The starting design was a 76-residue helical minibinder with this sequence: MSEEEEEIYAKALKRGEIVAHWYREYLGDDELADEVEEEIRELAESSEDLREFIRRQREFAKEKFEFIRKEVRRRR

Its target was a SUKH-4 immunity protein from Clostridium, possibly a single domain of it: MVNEKNIIELANGDGIIRYFNKLSLNYNFPEDTRKILEEIGVPKYVAPFIEFFDESNGGGKRLSDHFDLNLYQDSESVEKDELEKIKIYFKEYIVLGNIETDVFVLNEKFRVIQINYETLNEYYVNYSLNKFLESLLVYKNIVDIVRSRGAETAFFDDEVTEKDIKLLREKLSEIDKYSFIDDSFWSNEIERLEENI

Computed backbone of the complex, before any changes:
Amino acid sequence: MVNEKNIIELANGDGIIRYFNKLSLNYNFPEDTRKILEEIGVPKYVAPFIEFFDESNGGGKRLSDHFDLNLYQDSESVEKDELEKIKIYFKEYIVLGNIETDVFVLNEKFRVIQINYETLNEYYVNYSLNKFLESLLVYKNIVDIVRSRGAETAFFDDEVTEKDIKLLREKLSEIDKYSFIDDSFWSNEIERLEENI
Amino acid sequence: MSEEEEEIYAKALKRGEIVAHWYREYLGDDELADEVEEEIRELAESSEDLREFIRRQREFAKEKFEFIRKEVRRRR
């Protein structure tokens, strides 16, 4: 399980967000998820292109409460009964932040899910918030190794090799055996890295 | 300033901060990061309403993330 030192490392000086026990009043989190969100913290920014929201930016809110402002840009074109079904469907989803322009959430089973804001398609990320953070730590450690080989101006993508990608895939699979199911976040990230070789 | 205009400006500042952060992190380029923040403010000013701004700023961000990836590759 990730600890405070791991989250400090992930945050890389950009800040750490803690929800100070307020979220458990509204949700029945698994203990590891509760401990991370309310005690240990999450990094404000972490590669690749991930931002966690603090409470003022919607972190910890139900996805249905942010639907019209953050996920659906043209609610007038959607029938009112369909909009209501969509809000009911996402009622138990909990906003955590963004991956680029997509939102990522905990679903009703507390899996980490990436959601495209235009289509509302869901993409598996990881089985739990803890496994997501462990996976991000592996990603960061491999990035740091790649950069230590003389990648002066570039991040991970600049000097990545087939060996680096193989190691990343192996370690992510060890953390979460579902990491590379079709269209998952990690499948797409590995595909992007392979295109650079 | 209307409540809607205030929300547009708040979202522009937040989106600009996010994208600029990644310009600094990946490219180490404060000048380009500052340009991104200026560009999103201009986008906010040219948008008629919140719905238009949200759509345009998301396309803007998508283009900026793609630029970061291409520029990292070019610098190899």

All structures and binding effects described here were predicted by computation, and none is an experimental finding.

The binder met the target with helices 1 and 3. On helix 1, Trp22 lay against a hydrophobic patch formed by target Tyr45, Val46, Ala47, Phe49 and Ile50. Binder Tyr26, Phe65, Ile68 and Arg69 also gathered around target Phe49, with salt bridges flanking this core. Each mutant was made from the best design so far, called the parent.

## Mutant 1

Ile68→Tyr and Arg69→Ser altered two neighbors of target Phe49; Arg69 also paired with target Glu100. Versus the parent, this mutant was probably a far weaker binder. It could not be placed reliably, so crowding by tyrosine and loss of the salt bridge were only possible explanations.

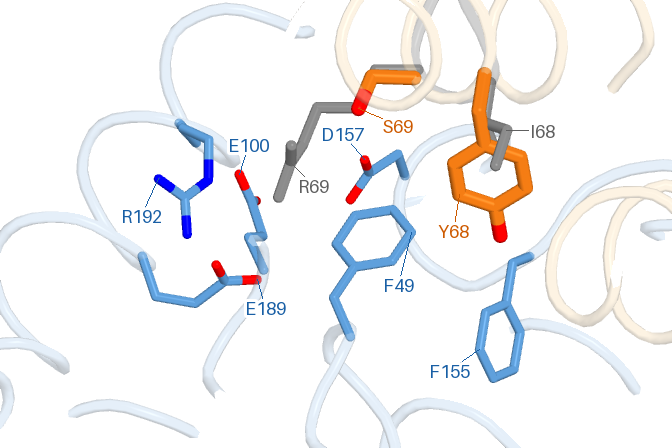
Arg69→Ser and Ile68→Tyr overlaid on the parent's pose, with old side chains gray, new ones orange, and target residues, including Phe49, Glu100 and Arg192, blue. Only one of the repeated predictions is pictured each time, with dashes for its possible hydrogen bonds; some don't hold up in repeat predictions, and the text doesn't count them.

## Mutant 2

Val72→Ile, Arg73→Val and Arg76→Trp remodelled the C-terminal end. Val72 and Arg73 only grazed the target, whereas Arg76 formed a salt bridge with target Asp158 and hydrogen bonds to the target backbone. Calculations indicated that the changes disfavored complex formation. No dependable binding arrangement emerged, perhaps because tryptophan could not replace arginine's polar contacts.

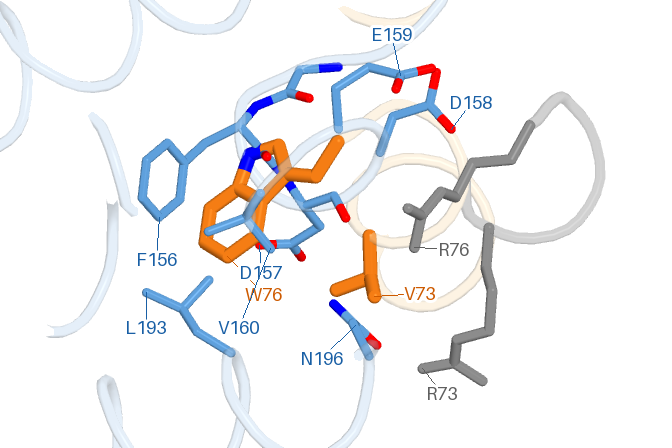
Arg76→Trp and Arg73→Val overlaid on the parent's pose, near target Asp158 and Asn196.

## Mutant 3

Glu25→Asn and Arg55→Tyr changed residues with little or no target contact, while Arg69→Tyr replaced the partner of target Glu100. The modelled interaction suffered. Tyr69 rested on target Phe155, and neither other newcomer made a lasting contact. Losing Arg69's interactions may have mattered, but the three effects were inseparable.

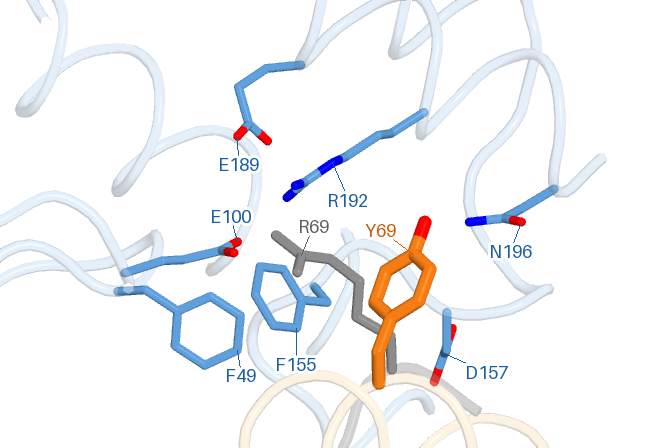
Arg69→Tyr among target Phe49, Glu100, Phe155 and Arg192.

## Mutant 4

Arg69→Asn shortened the side chain bridging to target Glu100, and Arg73→Tyr replaced one that brushed target Asn196. The mutant was predicted to bind more weakly than the parent. Its placement was uncertain, although removing two positive charges near an acidic surface was a plausible cost.

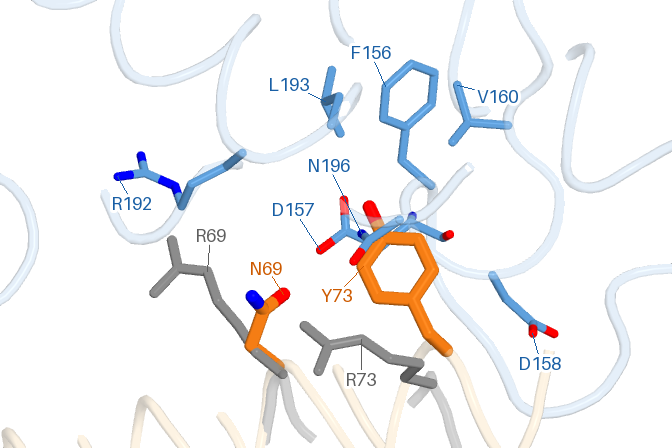
Arg69→Asn and Arg73→Tyr overlaid on the parent's pose, near target Asp158, Arg192 and Asn196.

## Mutant 5

This mutant combined Leu50→Asp, Arg51→Lys and Ile68→Tyr. Leu50 had no persistent partner, Arg51 paired with target Asp74, and Ile68 touched target Phe49. In the calculations, the combination disfavored binding. No trustworthy geometry explained why, though Tyr68 had now appeared in two losing mutants.

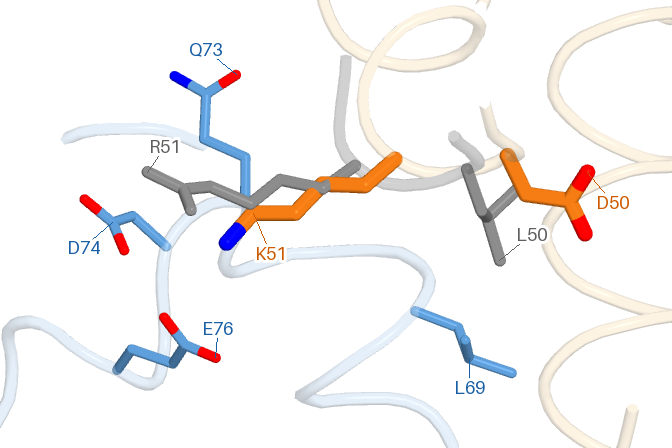
Arg51→Lys and Leu50→Asp overlaid on the parent's pose, near target Asp74 and Glu76.

## Mutant 6

Ile18→Thr changed a helix 1 residue lying against target Glu51. The predicted interaction benefited, and this mutant became the parent. Thr18 hydrogen-bonded to that glutamate and also touched target Tyr45. Threonine keeps isoleucine's branched shape but carries a hydroxyl, which probably suited the neighboring carboxylate better than hydrocarbon did.

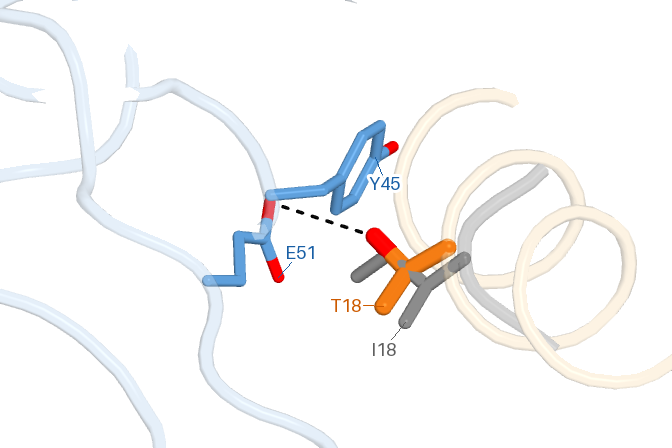
Ile18→Thr beside target Tyr45 and Glu51.

## Mutant 7

Arg51→Lys, Phe65→Tyr and Val72→Leu all lay on helix 3. Arg51 paired with target Asp74 and Glu76, Phe65 touched target Phe49, Glu100 and Thr101, and Val72 had no regular partner. The mutant was probably a stronger binder than the parent, and all three changes were carried forward.

Lys51 touched target Asp74 without the salt bridges, Tyr65 kept its predecessor's neighbors, and Leu72 remained unengaged. A hydroxyl-bearing ring may have suited the partly polar site, but no single change could be credited.

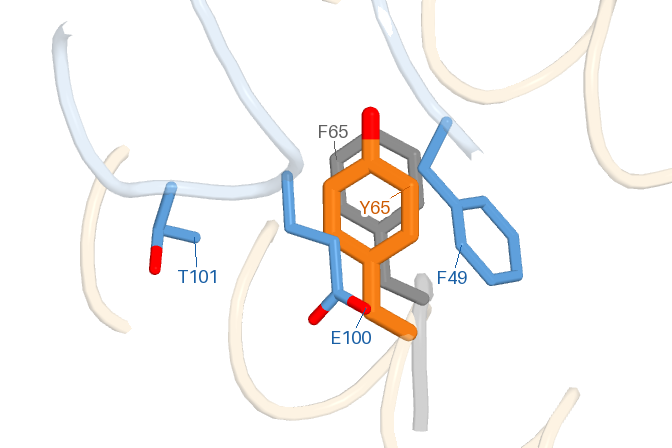
Phe65→Tyr against target Phe49, Glu100 and Thr101.

## Mutant 8

Lys14→His replaced a helix 1 residue that now rested on target Asn57. Calculations indicated a roughly neutral effect, so the parent was retained. His14 kept that contact and hydrogen-bonded to target Glu51. Contacts lost elsewhere, with target Phe67 and Leu71, may have offset the new bond.

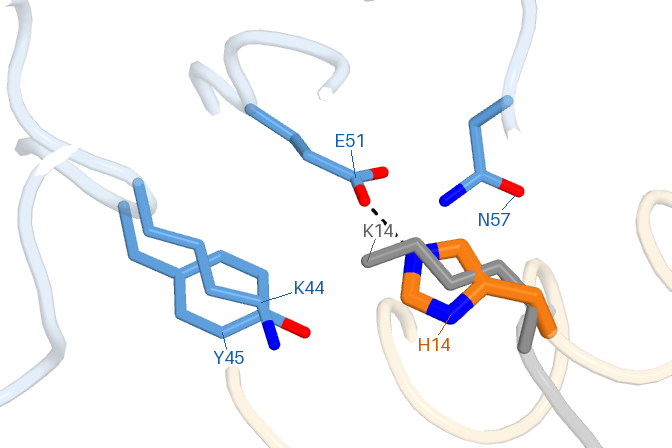
Lys14→His near target Glu51 and Asn57.

## Mutant 9

Lys14→Gln put a neutral amide in place of the same lysine beside target Asn57. The computed interaction was essentially unaffected, and the parent stayed. Gln14 preserved the contact, suggesting that positive charge was dispensable here.

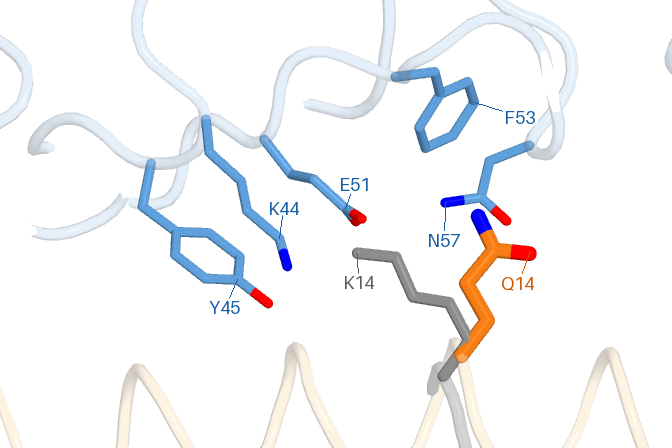
Lys14→Gln near target Glu51, Phe53 and Asn57.

## Mutant 10

Trp22→Val, Glu59→Phe and Arg75→Lys came together. Trp22 covered the hydrophobic patch, Glu59 sat near the like-charged target Glu118, and Arg75 skimmed target Asp158. Binding was expected to be far weaker than the parent's, and no reliable complex was obtained. Valine is too small to span tryptophan's footprint, making that change the likeliest cause, though it was never tested alone.

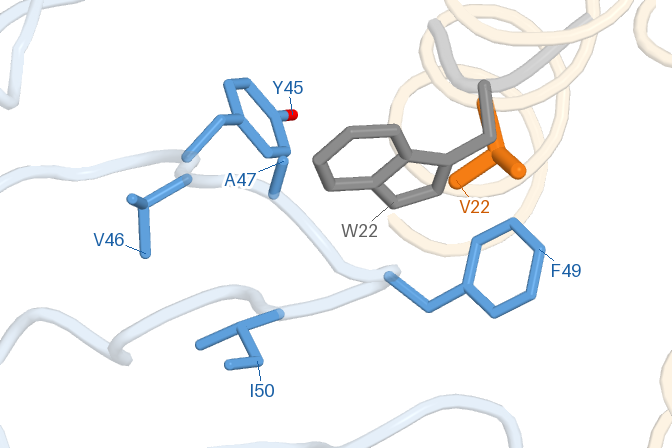
Trp22→Val with target Tyr45, Val46, Ala47, Phe49 and Ile50.

## Mutant 11

Leu72→Asn, Arg73→His and Arg75→Gln altered residues near the end of helix 3 that touched the target lightly at most. Calculations found them about neutral toward complex formation, and they were not kept. Asn72 hydrogen-bonded to the backbone of target Phe155, and His73 to target Asn196. Losses elsewhere, including binder Arg58's bond to the backbone of target Asp68, may have cancelled these gains.

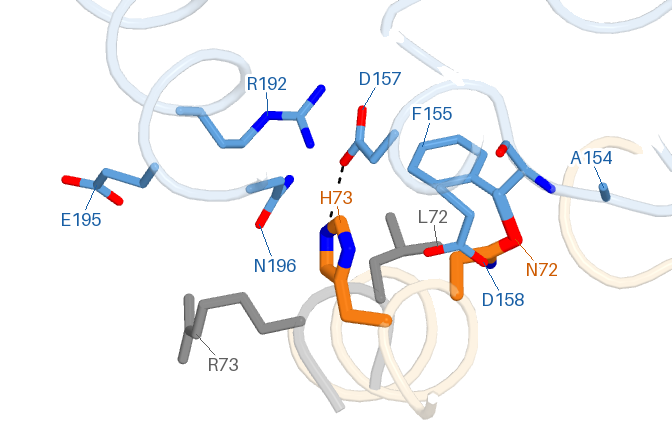
Leu72→Asn and Arg73→His near target Phe155 and Asn196.

## Mutant 12

Thr18→Ile restored the original residue where threonine touched target Tyr45 and hydrogen-bonded to target Glu51. The modelled interaction suffered greatly. Ile18 kept both neighbors but lacked the bond, and contacts with target Phe67, Leu71 and Asp74 also disappeared. This reversal supported the inference that the hydroxyl mattered.

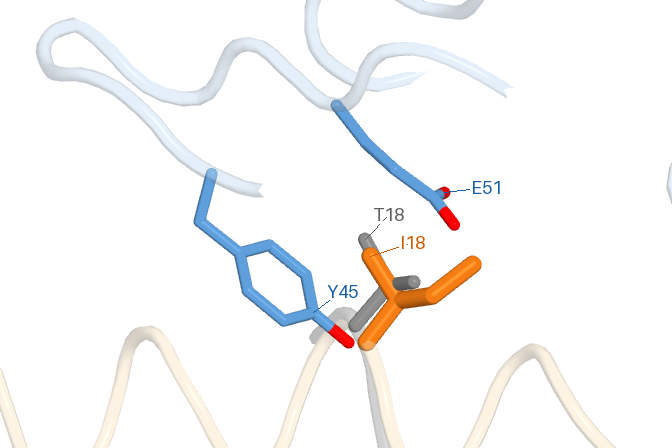
Thr18→Ile beside target Tyr45 and Glu51.

## Mutant 13

Arg69→Tyr, now alone, replaced a residue that paired with target Glu100 but lay against the positively charged target Arg192. The mutant was probably about as good a binder as the parent, which was retained. Tyr69 touched target Phe49 and Arg192 and hydrogen-bonded to target Glu100. These contacts, with less repulsion, plausibly compensated for the salt bridge. Mutant 3's decline may therefore have reflected its other changes or its different parent.

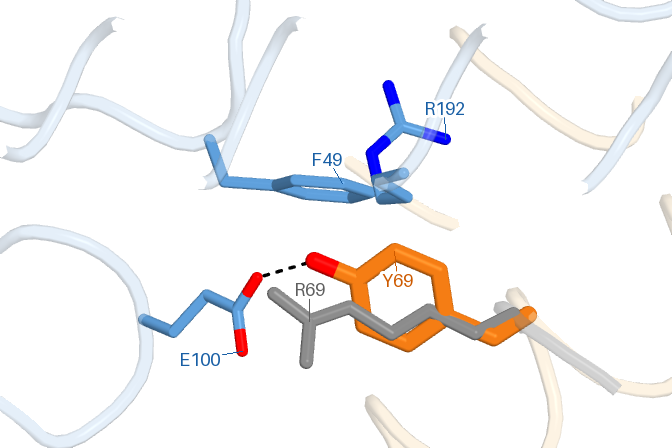
Arg69→Tyr with target Phe49, Glu100 and Arg192.

## Mutant 14

Tyr26→Met replaced a ring on target Phe49, Glu59→Asp shortened the acid near target Glu118, and Arg75→Phe changed a glancing contact with target Asp158. Calculations indicated that the set disfavored association. Met26 still reached target Phe49, Asp59 had no consistent partner, and Phe75 scarcely met the surface. Binder Arg69 gained a salt bridge to target Glu189, while binder Leu50 lost contacts. Poorer aromatic packing at position 26 was one possible cause.

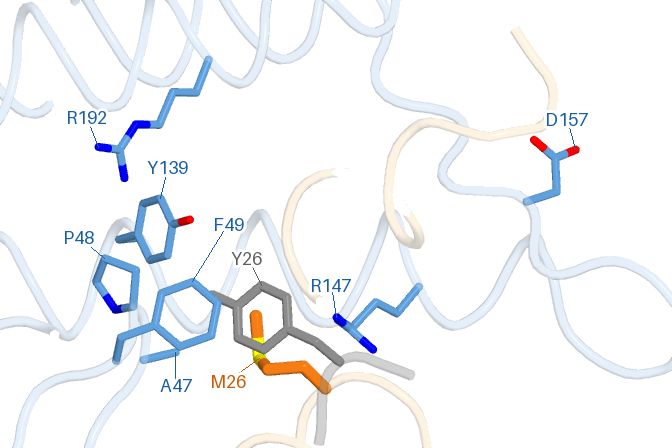
Tyr26→Met near target Ala47, Pro48 and Phe49.

## Mutant 15

Leu13→His changed a residue with no sustained target contact, and Lys14→His again replaced the neighbor of target Asn57. The predicted interaction benefited, making this the new parent. His14 hydrogen-bonded to target Glu51 and lay against target Phe53 and Asn57, while His13 stayed unengaged. Since Lys14→His alone had been neutral, His13 apparently helped indirectly, perhaps by adjusting how its neighbor sat.

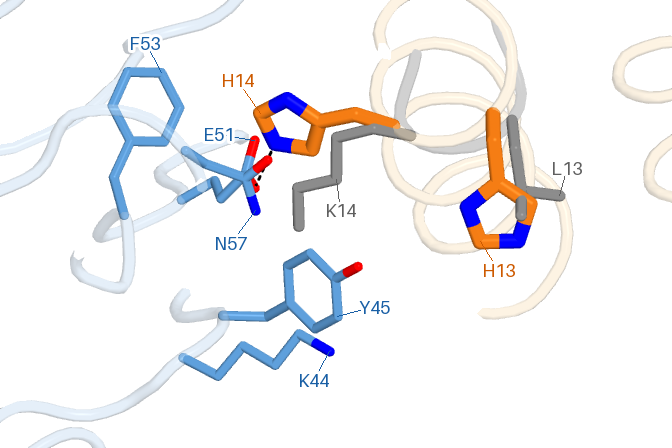
Lys14→His and Leu13→His with target Glu51, Phe53 and Asn57.

## Mutant 16

Arg15→Phe, Ile68→Val and Arg76→Lys were combined. Arg15 grazed the target loop around Glu100, Ile68 touched target Phe49, and Arg76 met target Asp158 and Asn196. This mutant was probably a weaker binder than the parent. Phe15 found no stable partner, while Val68 and Lys76 preserved the earlier contacts, leaving the decline largely unexplained.

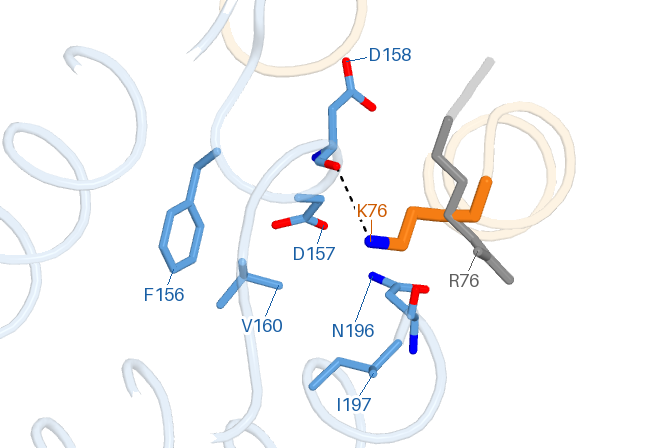
Arg76→Lys near target Asp158 and Asn196.

## The final design

Mutant 15 was the best overall and was predicted to bind far better than the starting design. It carried Leu13→His, Lys14→His, Ile18→Thr, Arg51→Lys, Phe65→Tyr and Val72→Leu.

Its sequence was: MSEEEEEIYAKAHHRGETVAHWYREYLGDDELADEVEEEIRELAESSEDLKEFIRRQREFAKEKYEFIRKELRRRR

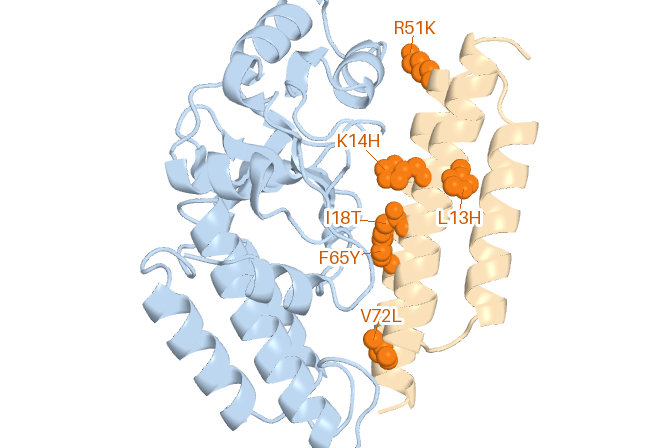
The final complex, with the target pale blue, the binder pale orange, and side chains differing from the start shown as orange spheres.

The predictions favored a binder that surrounded target Phe49 with aromatic and hydrophobic side chains: Trp22, Tyr26, Tyr65 and Ile68. Beside this core, they favored hydrogen-bond donors facing target Glu51, most clearly Thr18, and also His14 when accompanied by His13. Binder position 69 accepted arginine or tyrosine when either engaged target Glu100. Around the rim, binder Glu17, Glu25 and Lys62 complemented target Lys44, Arg147 and Glu118, respectively.

The clearest thing to avoid was isoleucine at position 18. Shrinking Trp22, replacing Tyr26, Ile68 or Arg76, and putting short polar residues at position 69 also accompanied weaker predicted binding, although these changes were tested only in combinations. New hydrogen bonds did not always improve the prediction, so each had to be weighed against contacts lost elsewhere.